Client: The target is a catechol 2,3-dioxygenase-like lactoylglutathione lyase family enzyme: MADDAPPRMRATSVSIGTPRPRQAAAFYAALLGWRVTADDGPGPGEPPEAGWAQVAPPRGETGLTINLEHERHFVAPVWPARPGEPLASQHLDVQVDGDLDAAVAHALACGARLADPQPQGDVRVMLDPDGHPFCLFV

The starting minibinder is: SDDRPWLESRIRLRYRDREYDATVYLRAVRSEDPDYANASRATIRDEELDRQGVQLHGVVRLEDGELIGLLRDRRGRYHPVNVRLQ

Folding the sequences together gives this model.
Amino acid sequence: MADDAPPRMRATSVSIGTPRPRQAAAFYAALLGWRVTADDGPGPGEPPEAGWAQVAPPRGETGLTINLEHERHFVAPVWPARPGEPLASQHLDVQVDGDLDAAVAHALACGARLADPQPQGDVRVMLDPDGHPFCLFV
Amino acid sequence: SDDRPWLESRIRLRYRDREYDATVYLRAVRSEDPDYANASRATIRDEELDRQGVQLHGVVRLEDGELIGLLRDRRGRYHPVNVRLQ
């Protein structure tokens, strides 16, 4: 039957658990040149670093909105993966136009760290301030 | 900083096959994203759940007196909610 197409679906956002949602949002906004579109502090009975925040692409550009969600007992993932250690089961891939070394320098200035070890060539594995790995690539 | 007050309301929460008469604190999300027009911060408090270390919180849809969505516990696990404000 011609009308058995799957439901129309769109992924609109990704959520990242963090001990400090507002600080994490500031990092991704600075890293990507994106906008903080929501920046909300702790609710009743929550610690001062709690909250919820959101980062979105500049108007007219595509990309999934990034939600930063509070995780009170956050444990940084271990990279590279080791059996029995906390996993980074998902990560961002960030395409860089041009100079990868300059992109690494920018990420460091925003508060990222360079991970160890590194793959060869055209990829750099970085860690965000909470220890989530992400990849810069050309 | 956002100084808007939090709405306090009562809910009957089902959690792991038990029901709790709990308090929910709500505040509308300020977001430019139209998908979040009905979104609310929600933090659920109950003396017994708090003692167990269950602190459901997050962003859910609030529409016509109903909260619908996924809240996280303090370990980051998601729990579905679909409750009416009393």

Consultant: The structures and outcomes we discuss are computed, so they are plausible predictions that remain unverified by experiment.

Client: The first round swaps E32Q and D35K in a binder loop. Glu32 forms salt bridges with the target's Arg35 and Arg59, while Asp35 grazes its Thr12. What happens?

Consultant: The pair comes out far behind in the prediction, with no reliable placement on the target. Both swaps remove negative charge, which may matter near arginines, but their effects can't be separated.

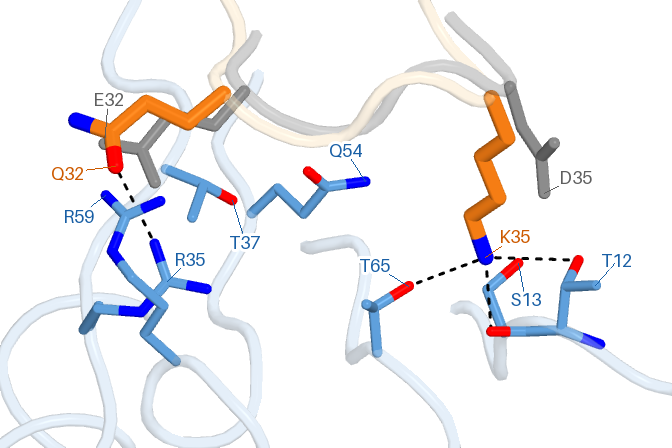
E32Q and D35K near target Thr12, Arg35 and Arg59, with old side chains gray, new ones orange and target residues blue. In every panel, a dashed line is a polar contact in that particular model; the text follows the consensus of the predictions, so the two can differ.

Client: What about R41K with R75K? Arg41, on the binder's third strand, pairs with target Asp40 and Glu46, lies against Gly51 and Trp52, and hydrogen-bonds to Gly41's backbone. Arg75 skims target Glu71.

Consultant: That ranks far worse, and the complex becomes uncertain. Lysine keeps the charge but may not replace arginine's flat head and many hydrogen-bond donors.

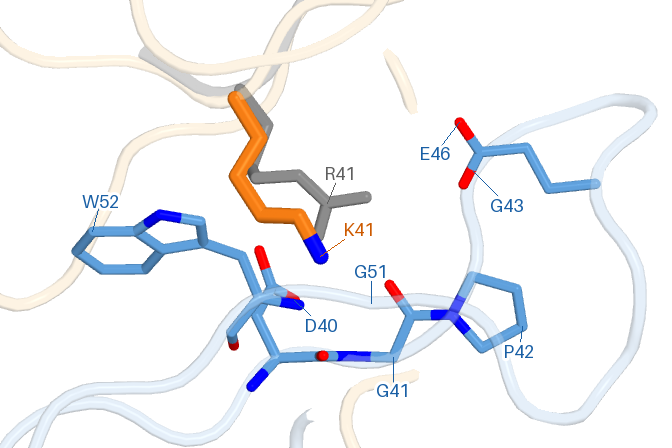
R41K overlaid on the earlier pose, beside target Asp40, Glu46 and Trp52.

Client: And R30E with T43V? The binder's loop Arg30 brushes target Thr37 and Ala38; its strand Thr43 hydrogen-bonds to target Glu46.

Consultant: These are predicted to be strongly deleterious. No dependable pose emerges, and this round alone can't say which swap is responsible.

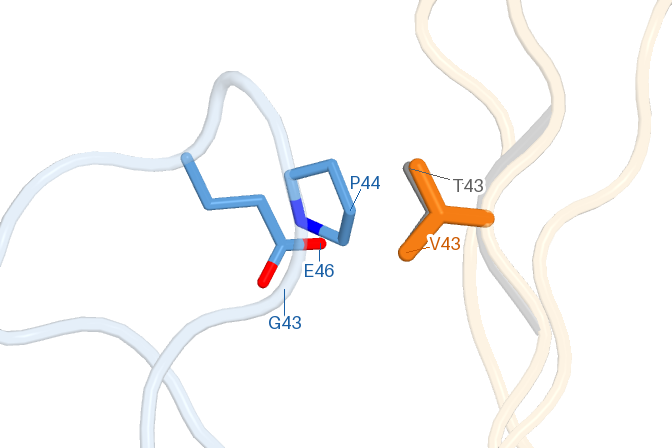
T43V overlaid on the earlier pose, near target Pro44 and Glu46.

Client: Take E32W and R72K. Glu32 bridges those two target arginines, and Arg72, on the binder's fifth strand, pairs with target Glu69 and Glu71.

Consultant: They are expected to hurt badly, leaving no credible pose. Tryptophan may be too bulky there, though it isn't isolated.

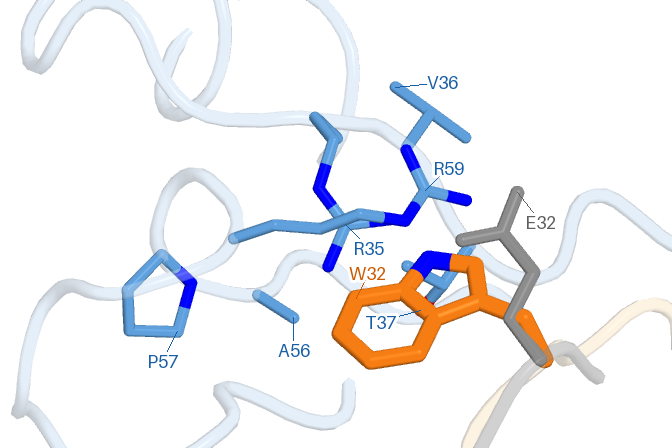
E32W overlaid on the earlier pose, by target Arg35, Thr37 and Arg59.

Client: How about S31T with T43V? The binder's loop Ser31 hydrogen-bonds to target Gln54, as Thr43 does to Glu46.

Consultant: The modelled interaction gets stronger, making this the baseline. Thr31 keeps its bond and adds one to target Thr37's backbone, while binder Asp33 now bonds to Gln54 too. Val43 rests against Glu46 without a hydrogen bond. Either swap could contribute.

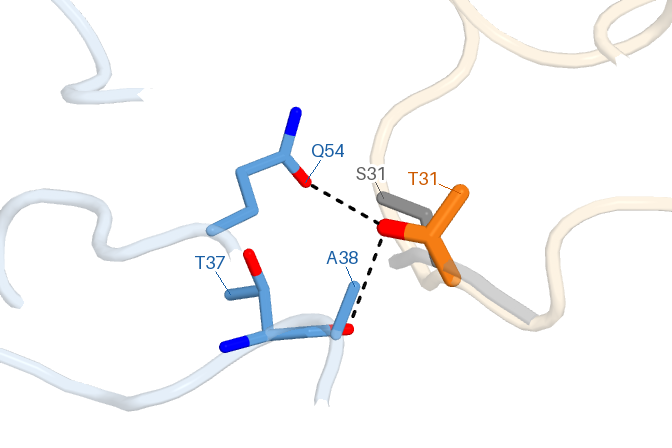
S31T beside target Thr37, Ala38 and Gln54.

Client: Next are Y25L and R41E. Tyr25, on the binder's second strand, leans on target Pro44, and Arg41 pairs with Asp40 and Glu46.

Consultant: This ranks much worse, without a trustworthy pose. A glutamate would probably repel both target acids, and losing the ring against proline may add to the cost.

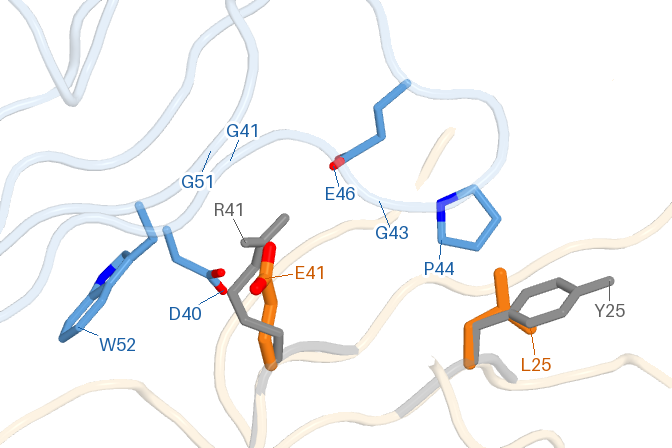
R41E and Y25L overlaid on the earlier pose, near target Asp40, Pro44 and Glu46.

Client: What does V43T do alone, where valine now rests on target Glu46?

Consultant: It comes out behind in the prediction, although the hydrogen bond to Glu46 returns. Nonpolar packing seems worth more here, perhaps because an exposed polar bond competes with water. Val43 stays.

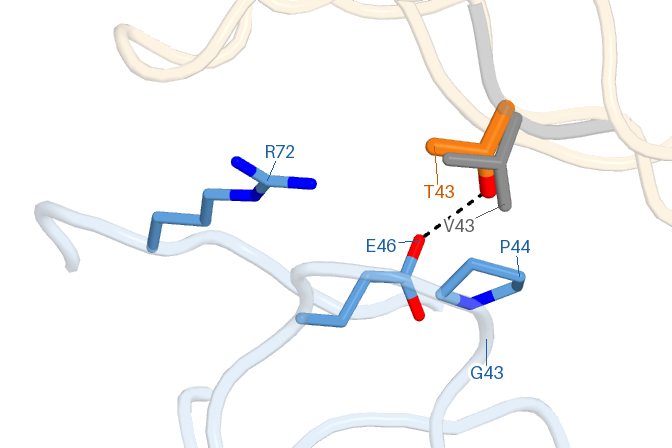
V43T near target Pro44 and Glu46.

Client: And R30G with E32Y? Arg30 hardly reaches the target, whereas Glu32 pairs with its Arg35 and Arg59.

Consultant: The prediction puts this far behind and finds no convincing pose. Glycine might loosen the loop, or tyrosine might crowd the site.

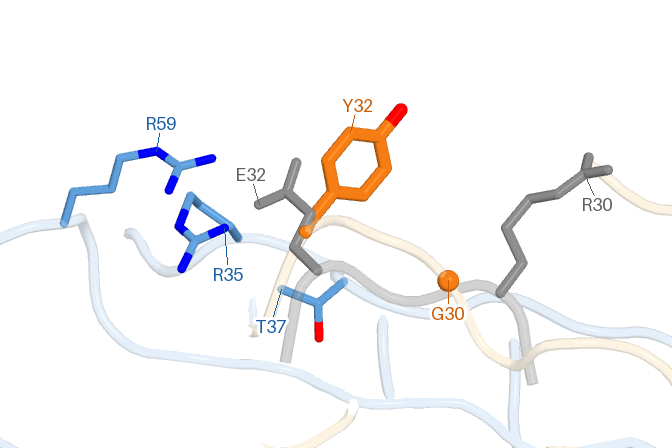
E32Y and R30G, with target Arg35, Thr37 and Arg59.

Client: Suppose E32S alone removes those salt bridges?

Consultant: That is predicted to be neutral, so the baseline keeps Glu32. Serine only grazes target Arg35 and Thr37, suggesting the bridges are dispensable. Their loss alone therefore seems unable to explain the earlier rounds involving this position.

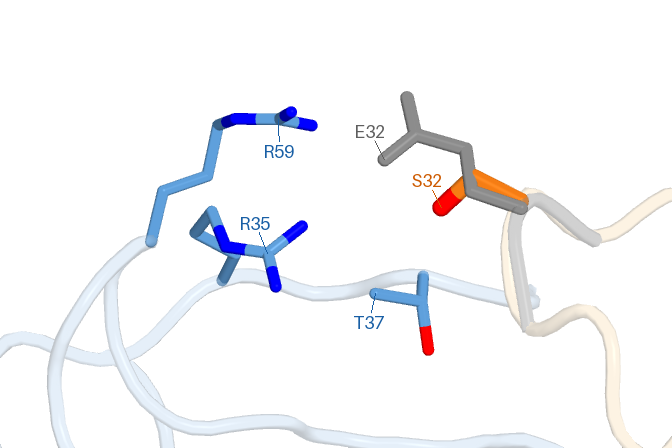
E32S facing target Arg35, Thr37 and Arg59.

Client: What about V29L? This binder loop valine sits against target Trp52.

Consultant: It ranks better and joins the baseline. Leucine reaches both Trp52 and Asp40, probably filling the space more completely. Binder Asp35 also gains a salt bridge with target Arg10 and contact with Thr12, while Thr31 loses its bond to Gln54.

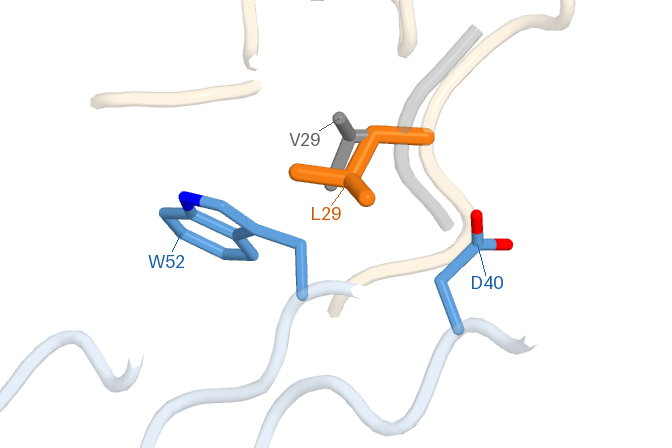
V29L beside target Asp40 and Trp52.

Client: Then D35G and R41L? Asp35 has those new contacts, and Arg41 still holds the target's Asp40 and Glu46.

Consultant: Together they are expected to hurt greatly, and the pose is unresolved. Neither replacement can form a salt bridge, a plausible cause, though the blame can't be divided.

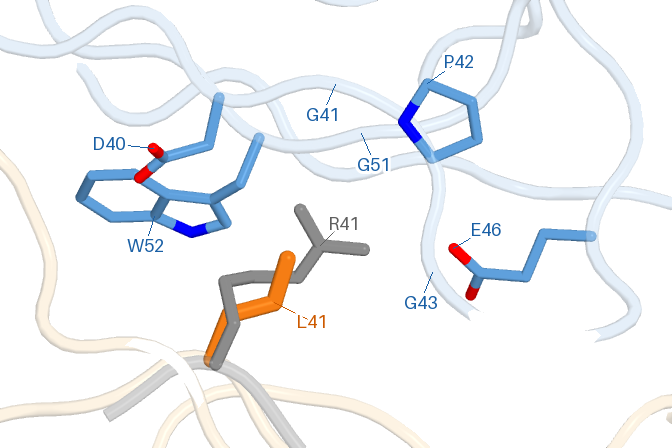
R41L among target Asp40, Glu46 and Trp52.

Client: And R30E by itself, given Arg30's glancing contact with target Thr37 and Ala38?

Consultant: It is predicted to be severely deleterious, with no reliable pose. The contacts don't explain this; charge reversal might disturb the acidic binder loop or repel the target. This swap could account for the result when it accompanied T43V.

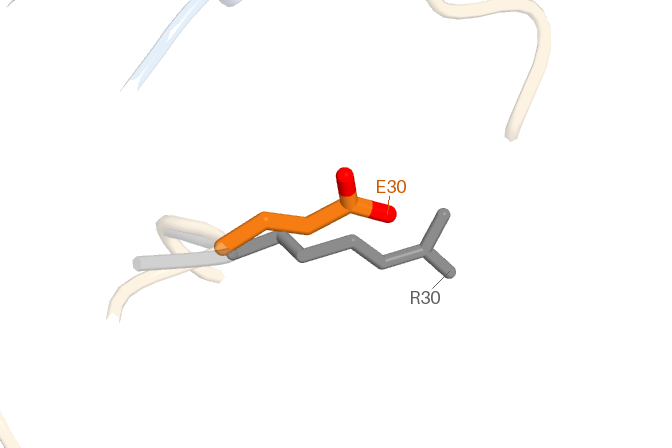
R30E overlaid on the earlier pose, with no target residue close enough to draw.

Client: How does R72K fare alone? Binder Arg72 lies against and pairs with target Glu69 and Glu71.

Consultant: It ranks about the same and isn't kept. Lysine retains the Glu69 bridge and bonds to target His70's backbone, so either positive side chain seems adequate. That casts suspicion on tryptophan in the earlier pairing with E32W.

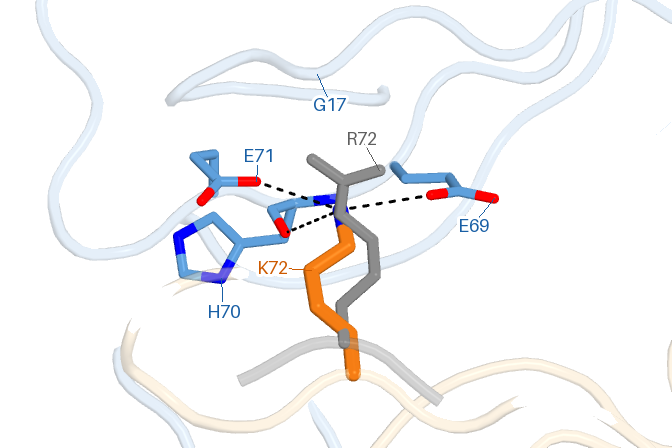
R72K near target Glu69, His70 and Glu71.

Client: Consider R72N with Y78N. Arg72 bridges those glutamates, and Tyr78, on the binder's sixth strand, hydrogen-bonds to target Glu69.

Consultant: The modelled interaction gets weaker. Asn72 hydrogen-bonds to Glu69, but Asn78 scarcely reaches it. Lost charge, shorter reach or both may be responsible.

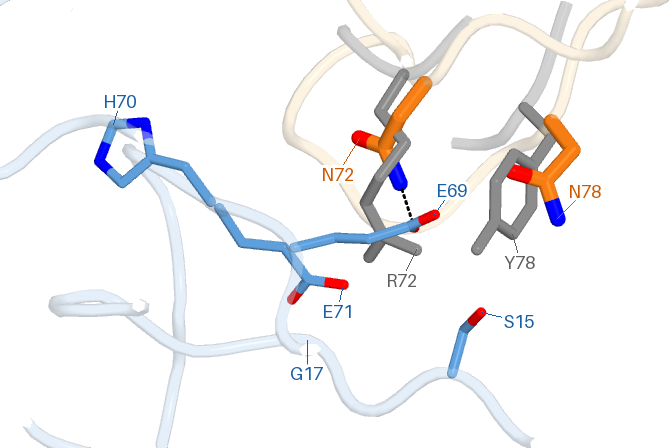
R72N and Y78N by target Glu69 and Glu71.

Client: What of Y36W and R41F? The binder's loop Tyr36 lies on target Trp52 and hydrogen-bonds to Ser13 and Asn67; Arg41 pairs with Asp40 and Glu46.

Consultant: They rank far worse, with no dependable placement. Phenylalanine offers those acids no charge, and tryptophan lacks tyrosine's hydroxyl, so either could matter.

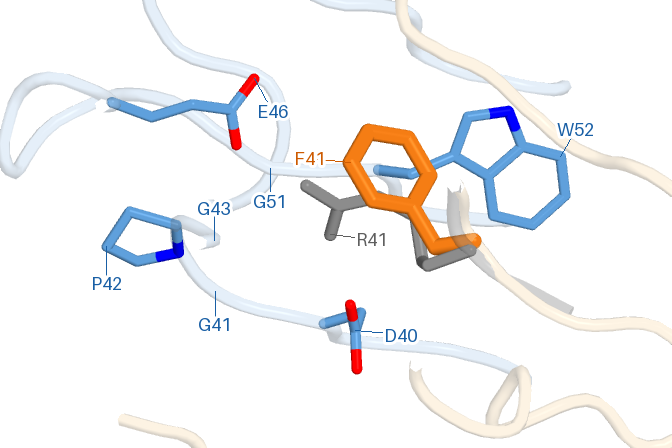
R41F overlaid on the earlier pose, near target Asp40, Glu46 and Trp52.

Client: And Y25W with G76N? Binder Tyr25 contacts target Pro44, and Gly76, on the sixth strand, skims target Glu71.

Consultant: This lands far behind in the prediction. Trp25 still meets Pro44 and Asn76 bonds to target Leu87's backbone, but binder Tyr36 leaves Trp52, Leu29 leaves Asp40, and Asp33 loses its Gln54 bond. The added bulk may shift the binder away from useful contacts.

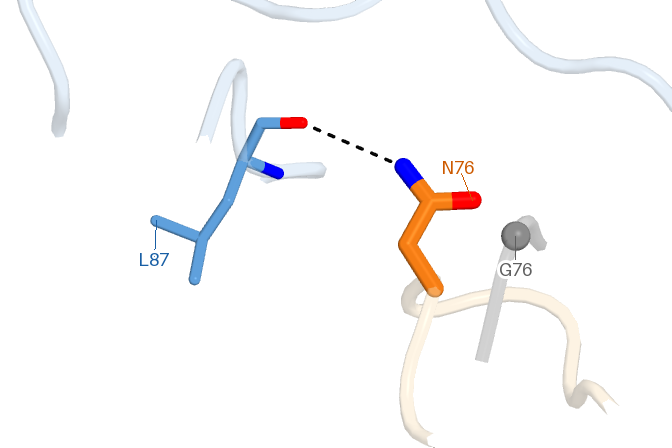
G76N near target Leu87, with the old binder overlaid on the new pose.

Client: What about D33Q and Y36D? Binder Asp33 bonds to target Gln54, while Tyr36 touches Trp52, Ser13 and Asn67.

Consultant: The pair is expected to hurt. Gln33 lies against target Thr37 and Thr65, and Asp36 bonds to Gln54, but these apparently don't make up for the lost contacts, including the aromatic packing on Trp52.

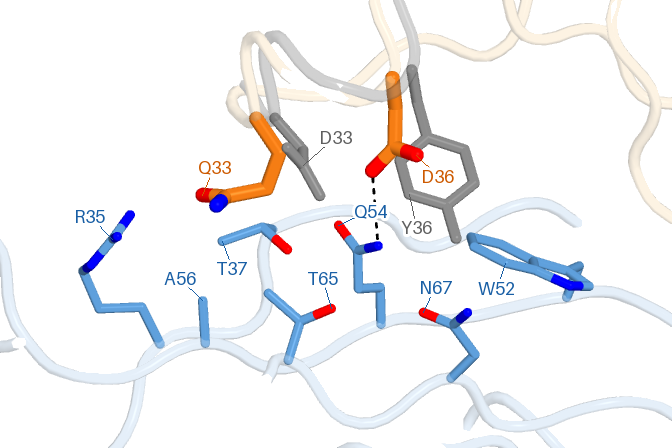
D33Q and Y36D near target Thr37, Trp52, Gln54 and Thr65.

Client: And V59P with R72K? The binder's loop Val59 touches target Trp52, and Arg72 bridges Glu69 and Glu71.

Consultant: This comes out ahead in the prediction, and both swaps are kept. Pro59 stays on Trp52, Lys72 pairs with Glu71, and binder His57 bonds to Glu69, although Asp35 loses its Arg10 bridge. Since R72K alone was neutral, proline may be helping by stiffening the loop, but it was never tried separately.

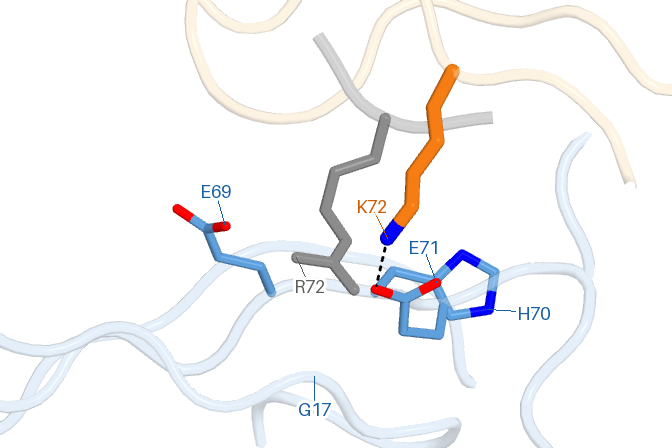
R72K beside target Glu69, His70 and Glu71.

Client: Which design is best overall?

Consultant: That one, carrying V29L, S31T, T43V, V59P and R72K. It ranks far better than the start, with a confidently predicted interface: SDDRPWLESRIRLRYRDREYDATVYLRALRTEDPDYANASRAVIRDEELDRQGVQLHGPVRLEDGELIGLLKDRRGRYHPVNVRLQ

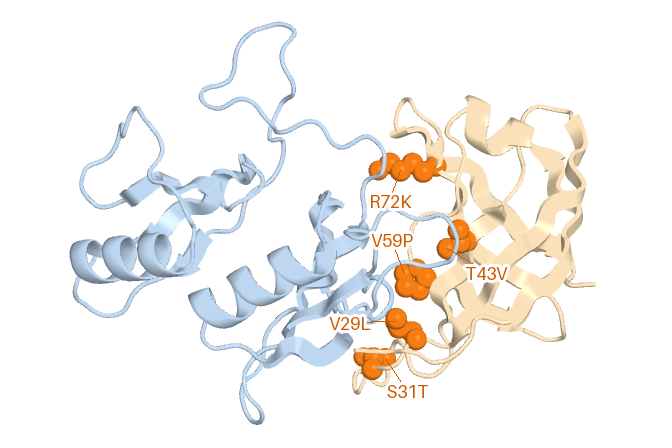
The whole final complex, target pale blue and binder pale orange, with side chains changed from the start as orange spheres.

Client: So what does this target want from a binder?

Consultant: The predictions favor nonpolar packing around the target's Trp52, supplied by binder Leu29, Tyr36 and Pro59. They favor positive side chains facing its acids: Arg41 against Asp40 and Glu46, and lysine or arginine at binder position 72 near Glu69 and Glu71. Every variant replacing Arg41 ranks far worse, although each carries a second swap.

Valine is preferred to threonine at binder position 43. The best design also has Tyr25 on target Pro44, with Thr31 and Asp33 hydrogen-bonding to target Thr37's backbone and Gln54, respectively. Binder position 32 accepts glutamate or serine.

The predictions argue against glutamate at binder position 30, despite its slight contact with the target. On the weaker evidence of paired swaps, they also discourage large aromatics at 32, added bulk at 25 and 76, and short polar replacements for Tyr36 or Tyr78.